Interviewer: The target is a bacterial regulatory protein of the Spx/MgsR family, whose members bind RNA polymerase. The site is a mostly helical surface, and the binder is a miniprotein of 89 residues.

The target sequence is: MAIKIYQYSKCDTCRKAIKFLDSQGIDYEQIPIVESPPSQAELKQMLGYIKGQGGSLKNLFNTSGVQYREMGIASLLKEGLDEDEAIKLLSKSGKLIKRPFLLAQKDGRVGFNASDWTELLVE

The starting binder is: SLEALERFERAAERNFEVIKRIPELAEAFRAALALIEVIRRAMERMRRMPPSPELDAAARRYRHLMVEQIEHAIAYFTALEEYRRRHHQ

Folding the sequences together gives this model.
């Protein structure tokens, strides 16, 4: 089954994630996250996975990014930004989305962690 | 504010063709527009709620964020217009 990874070529963490997938012989589809951000449906799916892993809406955001800071996203989240509104916003701005953004068959991950990805994809 | 929004719309119209053709500009424009719409919808919802000091404070913060985003976008379009004028594009 195809695994999808939305990634950004100028992101070191994304490059590490790609090297990891290659080293494990995993087949995947690579998608440029800025030009082709995940759909609202894919973002909703990932939010469900994140919540199942103990995370929250904030985890969908690239909190270290310039656009996150400049657009005042932290303030919006503090004000209780509605999840559907957040998903609409993220679907229009790939630079705001936490990357790499990996969708597997029944689960997904944002950000690269070798142990987490081994558990998900290899074991 | 309505005045800032009108200035934004006019600036976007003047630069739309260039914005459309440059992926980084198109992405920035989409992001700004999406954020402005999120804030606008949040403020509409707040107008329909019972007044409270907490609601008034939230509405003021949203208006501030909207104005900041609009001014940031206008400044960006102004710089683009100057670039085009200097290069006759």
């Amino acid at each position: 089954m195809a695994i999808k990874i939305y990634q950004y070529s100028k992101c070191d963490t994304c490059r590490k994630a790609i090297k990891f997938l290659d080293s494990q012989g995993i087949d995947y589809e690579q998608i440029p996250i800025v030009e082709s951000p995940p759909s609202q449906a894919e973002l909703k799916q990932m939010l469900g996975y994140i919540k199942g892993q103990g995370g929250s809406l904030k985890n969908l955001f690239n909190t270290s990014g310039v656009q996150y800071r400049e657009m005042g996203i932290a303030s919006l989240l503090k004000e209780g930004l509605d999840e559907d509104e957040a998903i609409k916003l993220l679907s229009k701005s790939g630079k705001l989305i936490k990357r790499p953004f990996l969708l597997a068959q029944k689960d997904g991950r944002v950000g690269f962690n070798a142990s987490d990805w081994t558990e998900l994809l290899v074991e | 504010s309505l005045e800032a929004l009108e200035r934004f719309e006019r600036a976007a119209e003047r630069n739309f063709e260039v914005i459309k053709r440059i992926p980084e500009l198109a992405e920035a424009f989409r992001a700004a527009l999406a954020l402005i719409e999120v804030i606008r919808r949040a403020m509409e919802r707040m107008r329909r709620m019972p007044p409270s000091p907490e609601l008034d404070a939230a509405a003021r913060r949203y208006r501030h964020l909207m104005v900041e985003q609009i001014e940031h976008a206008i400044a960006y379009f102004t710089a683009l217009e100057e670039y085009r004028r200097r290069h006759h594009q």

How do they meet?

Designer: The binder's helices 2 and 3 cover a hydrophobic patch formed by target M71, L76 and L89, with charged residues around it. All structures and outcomes here are computed, not measured, with each effect judged by comparing the scores of predicted interfaces. Every trial starts from the working design, the best one up to that point.

Interviewer: What happens with A34L+R41K+R61L?

Designer: On helix 2, binder A34 rests against target K92 and binder R41 forms a salt bridge with target E85. On helix 3, R61 pairs with target E79. The variant is inferior by the score. It docks differently, with L34 against target K88 and L61 against target E70 and M71, though K41 keeps its bridge. Losing the charge pair with E79 may let the binder move, but no replacement is tested alone.

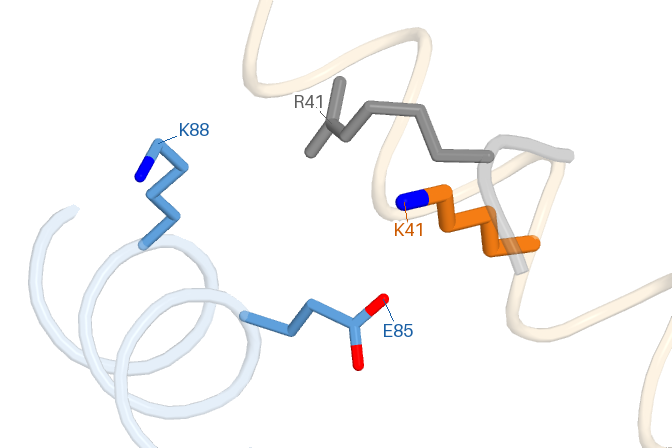
R41K beside target E85 and K88, with the old side chain in gray, the new one in orange and target residues in blue. Dashes in these pictures mark polar contacts in a single prediction; the text counts only contacts that most of the models share.

Interviewer: And E27R+A31E, both on helix 2?

Designer: Binder E27 touches target V34 and K95 and hydrogen-bonds to S93, while binder A31 sits against target M71. This pair is inferior by the score. Neither new residue holds a contact, and the binder shifts, losing contacts with target E70, L76 and L89. Arginine may be unwelcome near a lysine, and glutamate is probably a poor partner for methionine.

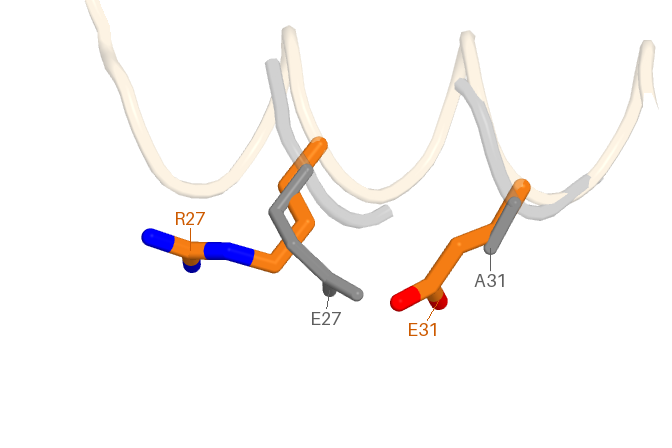
E27R+A31E, with the old binder superimposed on the new pose and no target residue near enough to draw.

Interviewer: What about L35Y+I39Y?

Designer: On helix 2, L35 lies against target M71 and L89, and I39 just grazes target L76. By the score, the result is far inferior. The binder can no longer be placed reliably, so its contacts are unknown. Two tyrosines may be too bulky and polar for this hydrophobic patch.

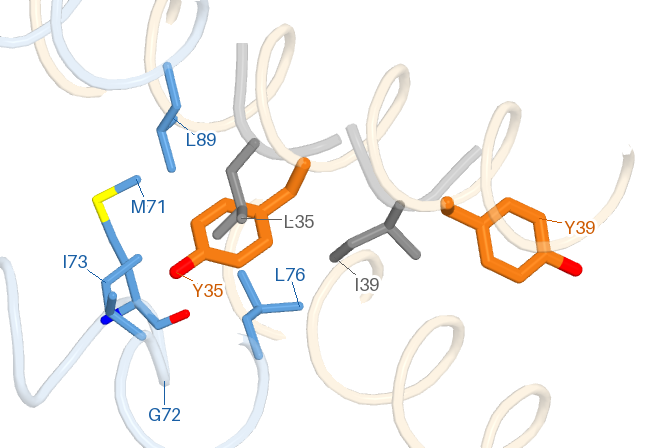
L35Y+I39Y superimposed on the earlier pose, with target M71, G72, I73, L76 and L89.

Interviewer: How does L65H fare?

Designer: Binder L65, on helix 3, touches target L76. The replacement is superior by the score and enters the working design. Histidine keeps that contact, adds one with target G72 and hydrogen-bonds to the backbone of target M71. The gain probably comes from a ring that can both pack and offer a polar nitrogen, which leucine lacks.

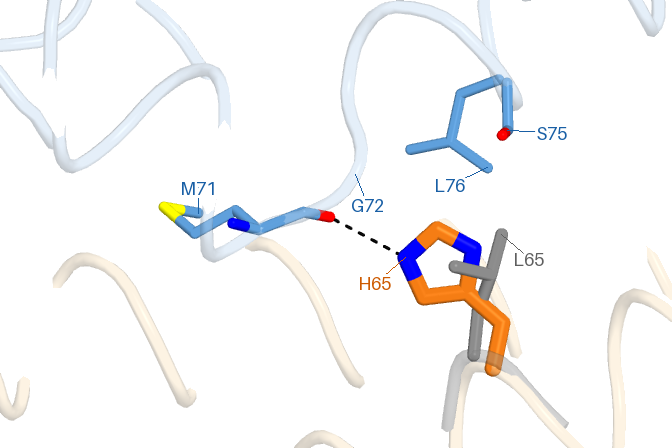
L65H with target M71, G72, S75 and L76.

Interviewer: What does A32E do?

Designer: Binder A32, on helix 2, has no consistent partner on the target. The variant is far inferior by the score, and its docking is uncertain. No lost contact of the alanine explains this, although a charge near the hydrophobic patch could be costly.

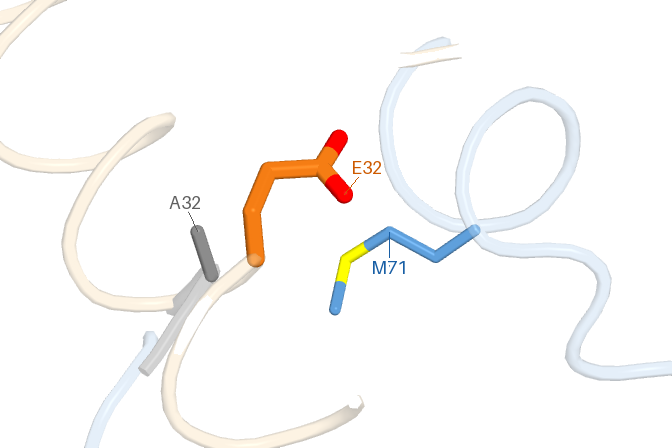
A32E with target M71.

Interviewer: And E27F+A34Y?

Designer: In the working design, binder E27 hydrogen-bonds to target Q67 and S93 and touches V34 and K95. Binder A34 meets target K92. The combination is far inferior by the score, with no dependable binding arrangement. Phenylalanine cannot make those hydrogen bonds, and either ring could crowd the interface, but their effects cannot be separated.

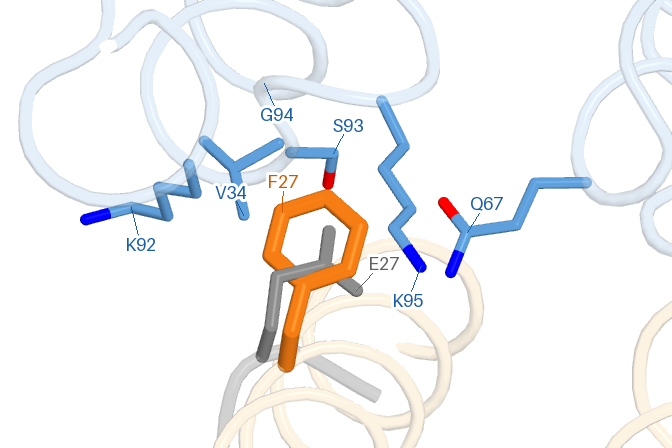
E27F with target V34, Q67, K92, S93, G94 and K95.

Interviewer: What comes of Q69D?

Designer: Binder Q69, on helix 3, hydrogen-bonds to the backbone of target E70 and leans on M71. Aspartate is far inferior by the score, leaving the binder's position unresolved. It is shorter, negatively charged and lacks glutamine's amide donor, so it probably cannot keep the backbone bond and may be repelled by E70.

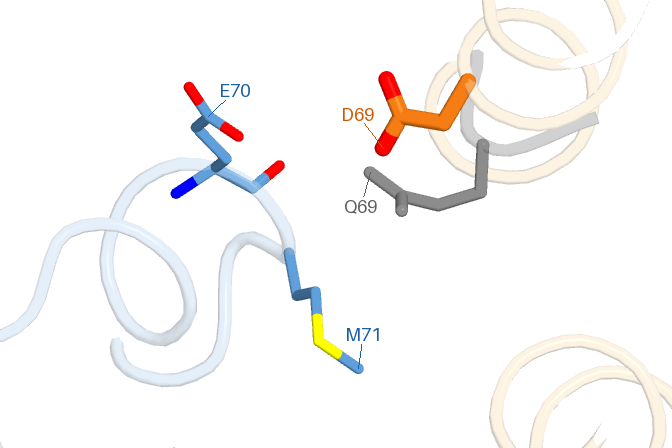
Q69D superimposed on the earlier pose, with target E70 and M71.

Interviewer: How about E9A+H65L+Y76F?

Designer: Binder E9 on helix 1 and Y76 on helix 3 make no lasting contacts, while H65 engages target M71, G72 and L76. This set is inferior by the score. A9 and F76 stay clear of the target, L65 touches only target L76, and binder E27 loses target V34 and Q67. Giving up the histidine is the likeliest cause, since it reverses a replacement that helps alone.

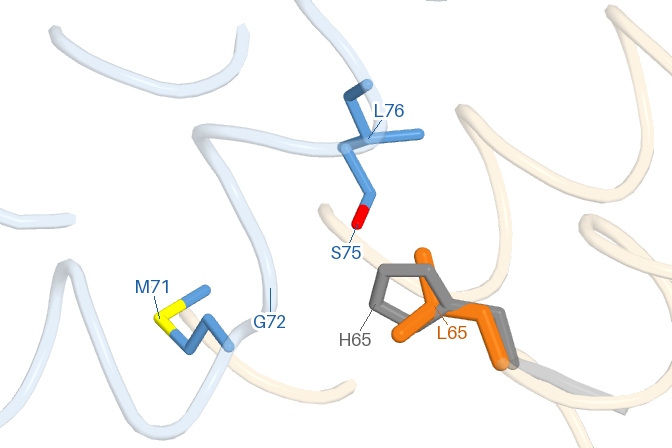
H65L with target M71, G72, S75 and L76.

Interviewer: And E27R+R41K+H65L?

Designer: These alter the binder's hydrogen-bond partners for target Q67, S93 and M71, and a salt-bridge partner for E85. The score rates the variant far inferior. The binder shifts: R27 meets target E35, and L65 only brushes target M71 and G72. K41 keeps its bridge, but binder R45 loses its own to E85, and binder A31 leaves M71. Several weakened contacts plausibly add up.

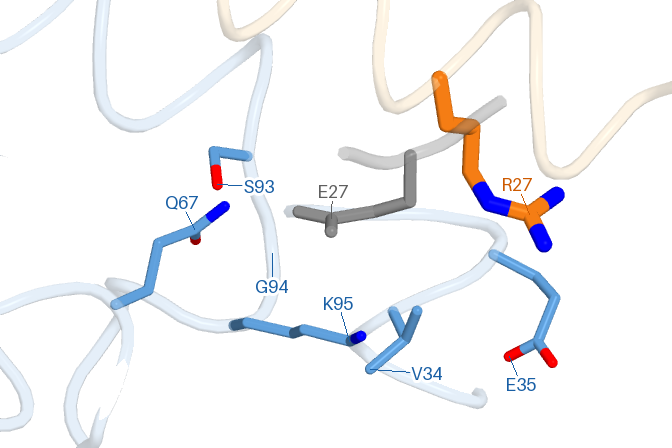
E27R with target V34, E35, Q67, S93, G94 and K95.

Interviewer: What happens with E27Q+A31Y+Q69R?

Designer: Binder E27 bonds to target Q67 and S93, A31 and Q69 both touch target M71, and Q69 also holds the backbone of target E70. The trio is far inferior by the score and yields no trustworthy placement. A tyrosine in alanine's space is one suspect, though either other replacement could contribute.

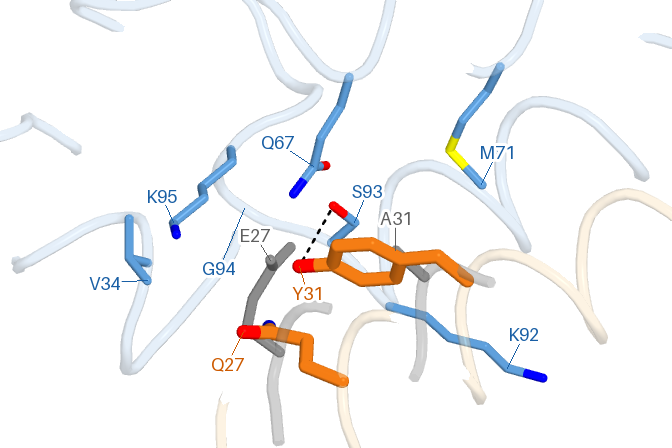
A31Y and E27Q with target V34, Q67, M71, K92, S93, G94 and K95.

Interviewer: What about E27M alone?

Designer: The glutamate has those same hydrogen bonds, along with its contacts to target V34 and K95. Methionine is about level by the score, so the working design keeps E27. M27 touches only V34, and binder A31 loses target M71. Apparently the glutamate's hydrogen bonds are dispensable, so their loss alone is unlikely to explain the earlier results involving this position.

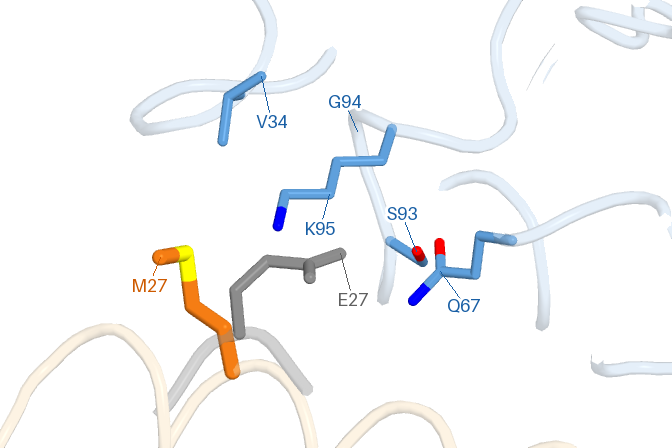
E27M with target V34, Q67, S93, G94 and K95.

Interviewer: How does A32L+M43L+H65L fare?

Designer: Binder A32 and M43, on helix 2, have no regular target partners, while H65 bonds to the backbone of target M71 and touches G72 and L76. The set is superior by the score and becomes the working design. The contacts do not explain why: L32 and L43 gain none, L65 keeps only L76, and binder L35 loses target L89. Perhaps L32, L43 or both improve the binder's own packing enough to outweigh losing histidine.

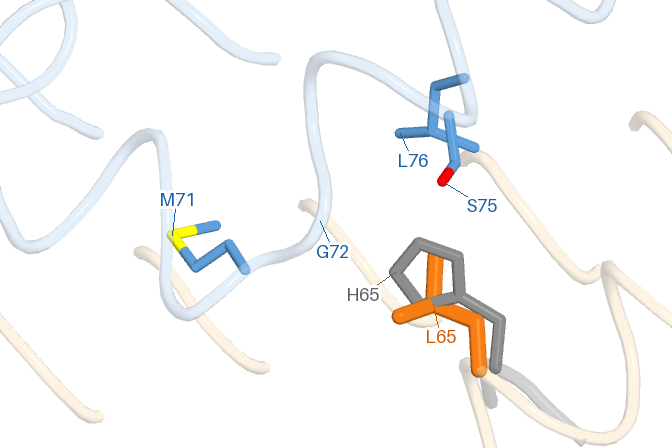
H65L beside target M71, G72, S75 and L76.

Interviewer: And E37D+L65H?

Designer: Binder E37, on helix 2, does not engage the target, and L65 touches target L76. This pair is superior by the score, and both replacements are carried forward. D37 makes no lasting contact, while H65 regains target G72 and the bond to the M71 backbone. Histidine probably supplies the gain, as it does alone, though a contribution from D37 remains possible.

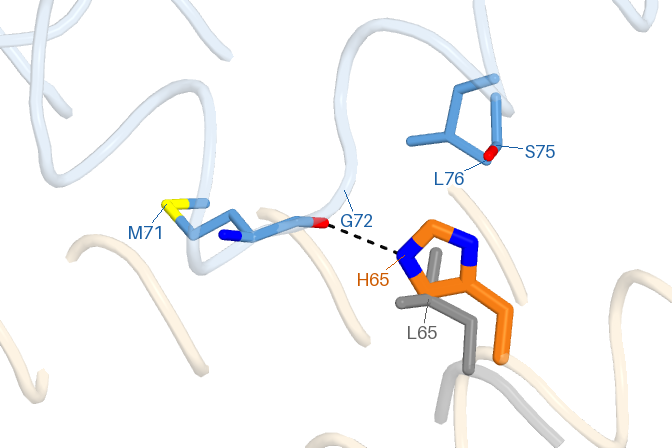
L65H beside target M71, G72, S75 and L76.

Interviewer: What does A31Q do?

Designer: The methyl group of binder A31 sits against target M71. By the score, glutamine is far inferior, and the predicted docking becomes unreliable. Together with the glutamate and tyrosine variants here, this single replacement suggests a tight spot with little room for a larger or polar side chain.

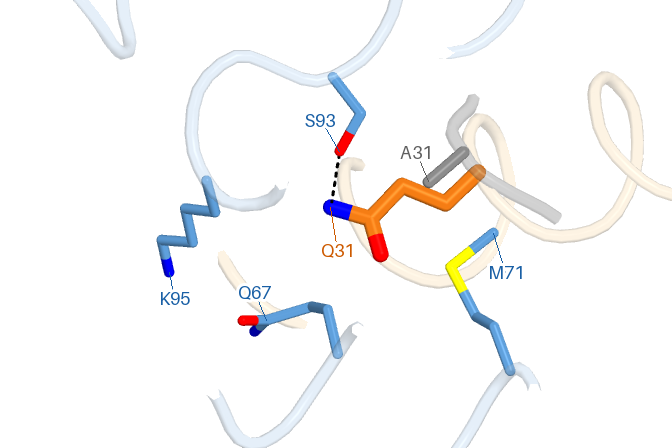
A31Q with target Q67, M71, S93 and K95.

Interviewer: What about L32E+A58K+Y62F?

Designer: Binder L32 has no persistent contact. On helix 3, A58 skims target E79, and Y62 lies against target L76 and E79. The variant is far inferior by the score. F62 keeps both contacts, K58 hydrogen-bonds to the E79 backbone, and E32 just reaches target M71. Binder A31 gains target Q67 and binder L35 gains target L76 and L89, while binder E27 loses target Q67 and K95. Given A32E, a charge beside the methionine is the leading suspect.

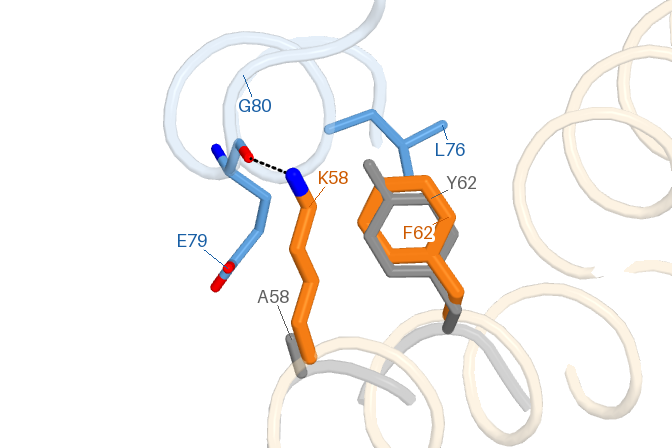
Y62F and A58K with target L76, E79 and G80.

Interviewer: And A58K by itself?

Designer: Binder A58 makes only glancing contact with target E79. The score is essentially unchanged, so alanine stays. Lysine rests against E79 and bonds to its backbone, but restraining a flexible side chain may cancel the benefit. This points to L32E, Y62F or the combination as the cause of the preceding loss.

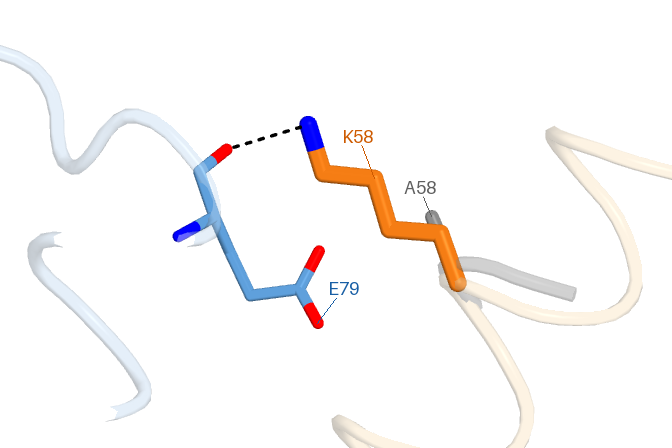
A58K with target E79.

Interviewer: What comes of L35A?

Designer: In the working design, binder L35 contacts target M71. Alanine is far inferior by the score, and no clear docking emerges. Trimming leucine to a methyl group probably leaves a gap over the hydrophobic patch.

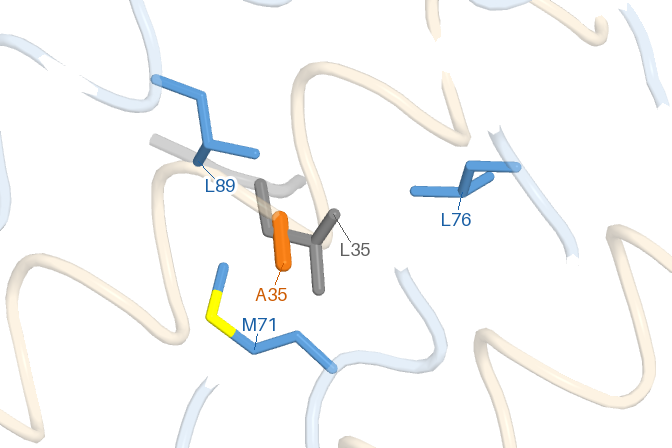
L35A with target M71, L76 and L89.

Interviewer: How about L35P+V38S?

Designer: Binder L35 meets target M71, and V38, a turn further along helix 2, meets target E85. This pair is far inferior by the score, with the binder's placement in doubt. Both replacements remove nonpolar surface, and proline may also distort the helix because it lacks a backbone hydrogen-bond donor.

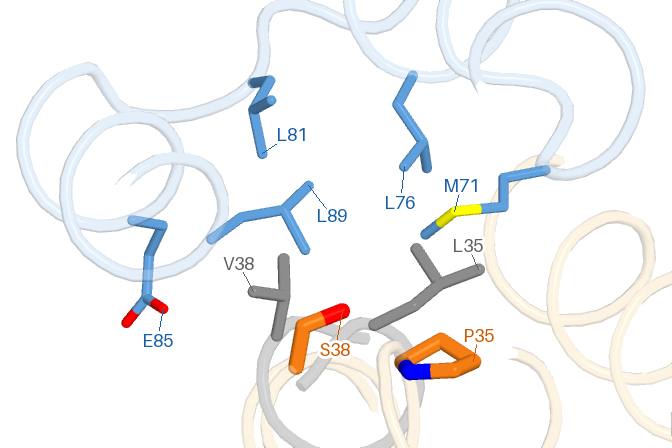
L35P+V38S superimposed on the earlier pose, with target M71, L76, L81, E85 and L89.

Interviewer: And I39V+H65Y?

Designer: Binder I39 lightly brushes target L76, while H65 touches target G72 and L76 and bonds to the M71 backbone. The result is inferior by the score. Y65 keeps all of histidine's contacts, but V39 falls out of reach and binder Q69 loses its bond to target E70. The larger ring may nudge helix 3, although the valine could also matter.

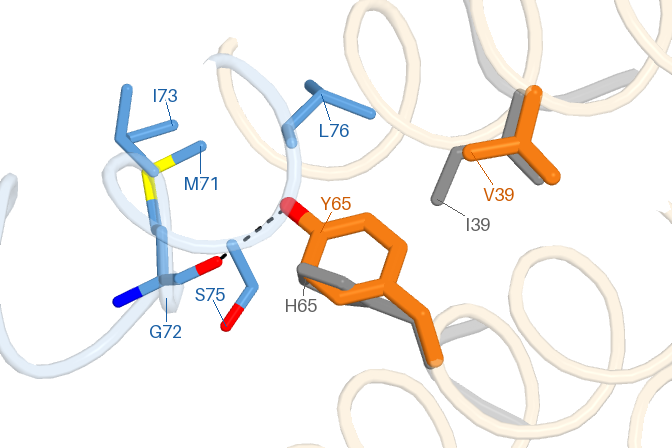
H65Y and I39V with target M71, G72, I73, S75 and L76.

Interviewer: Which design is best overall?

Designer: It is the working design carrying A32L+E37D+M43L+L65H. It is far superior to the start by the score, and its interface is predicted with confidence.

Its sequence is: SLEALERFERAAERNFEVIKRIPELAEAFRALLALIDVIRRALERMRRMPPSPELDAAARRYRHHMVEQIEHAIAYFTALEEYRRRHHQ

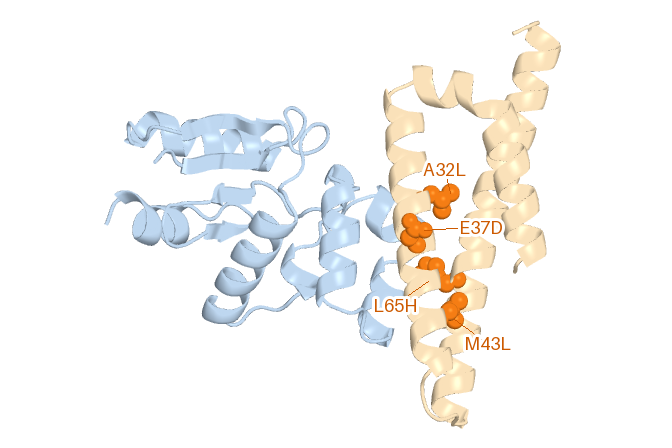
The whole final complex, with the target in pale blue, the binder in pale orange and side chains that differ from the start as orange spheres.

Interviewer: So what does this target want from a binder?

Designer: The predictions favor a close fit around target M71. On the binder's helix 2, that means a small alanine at 31 and a hydrophobic leucine at 35. On helix 3, it means histidine at 65 and glutamine at 69, which pack while hydrogen-bonding to the target's backbone.

Around that center, the best design keeps binder R41 and R45 paired with target E85, binder R61 paired with target E79, and packing from binder A34, V38 and Y62, though none of these is tested alone. Binder position 27 accepts glutamate or methionine. Leucines at 32 and 43 appear favorable together, despite having no consistent target contact.

The predictions disfavor glutamate at binder position 32, aspartate at 69, larger side chains at 31 and shrinking the leucine at 35. Combinations with arginine or phenylalanine at 27, more bulk at 34, or tyrosine or proline at 35 also lose ground. Extra contacts at the edge, as with lysine at 58, need not improve predicted binding, so the fit around target M71 comes first.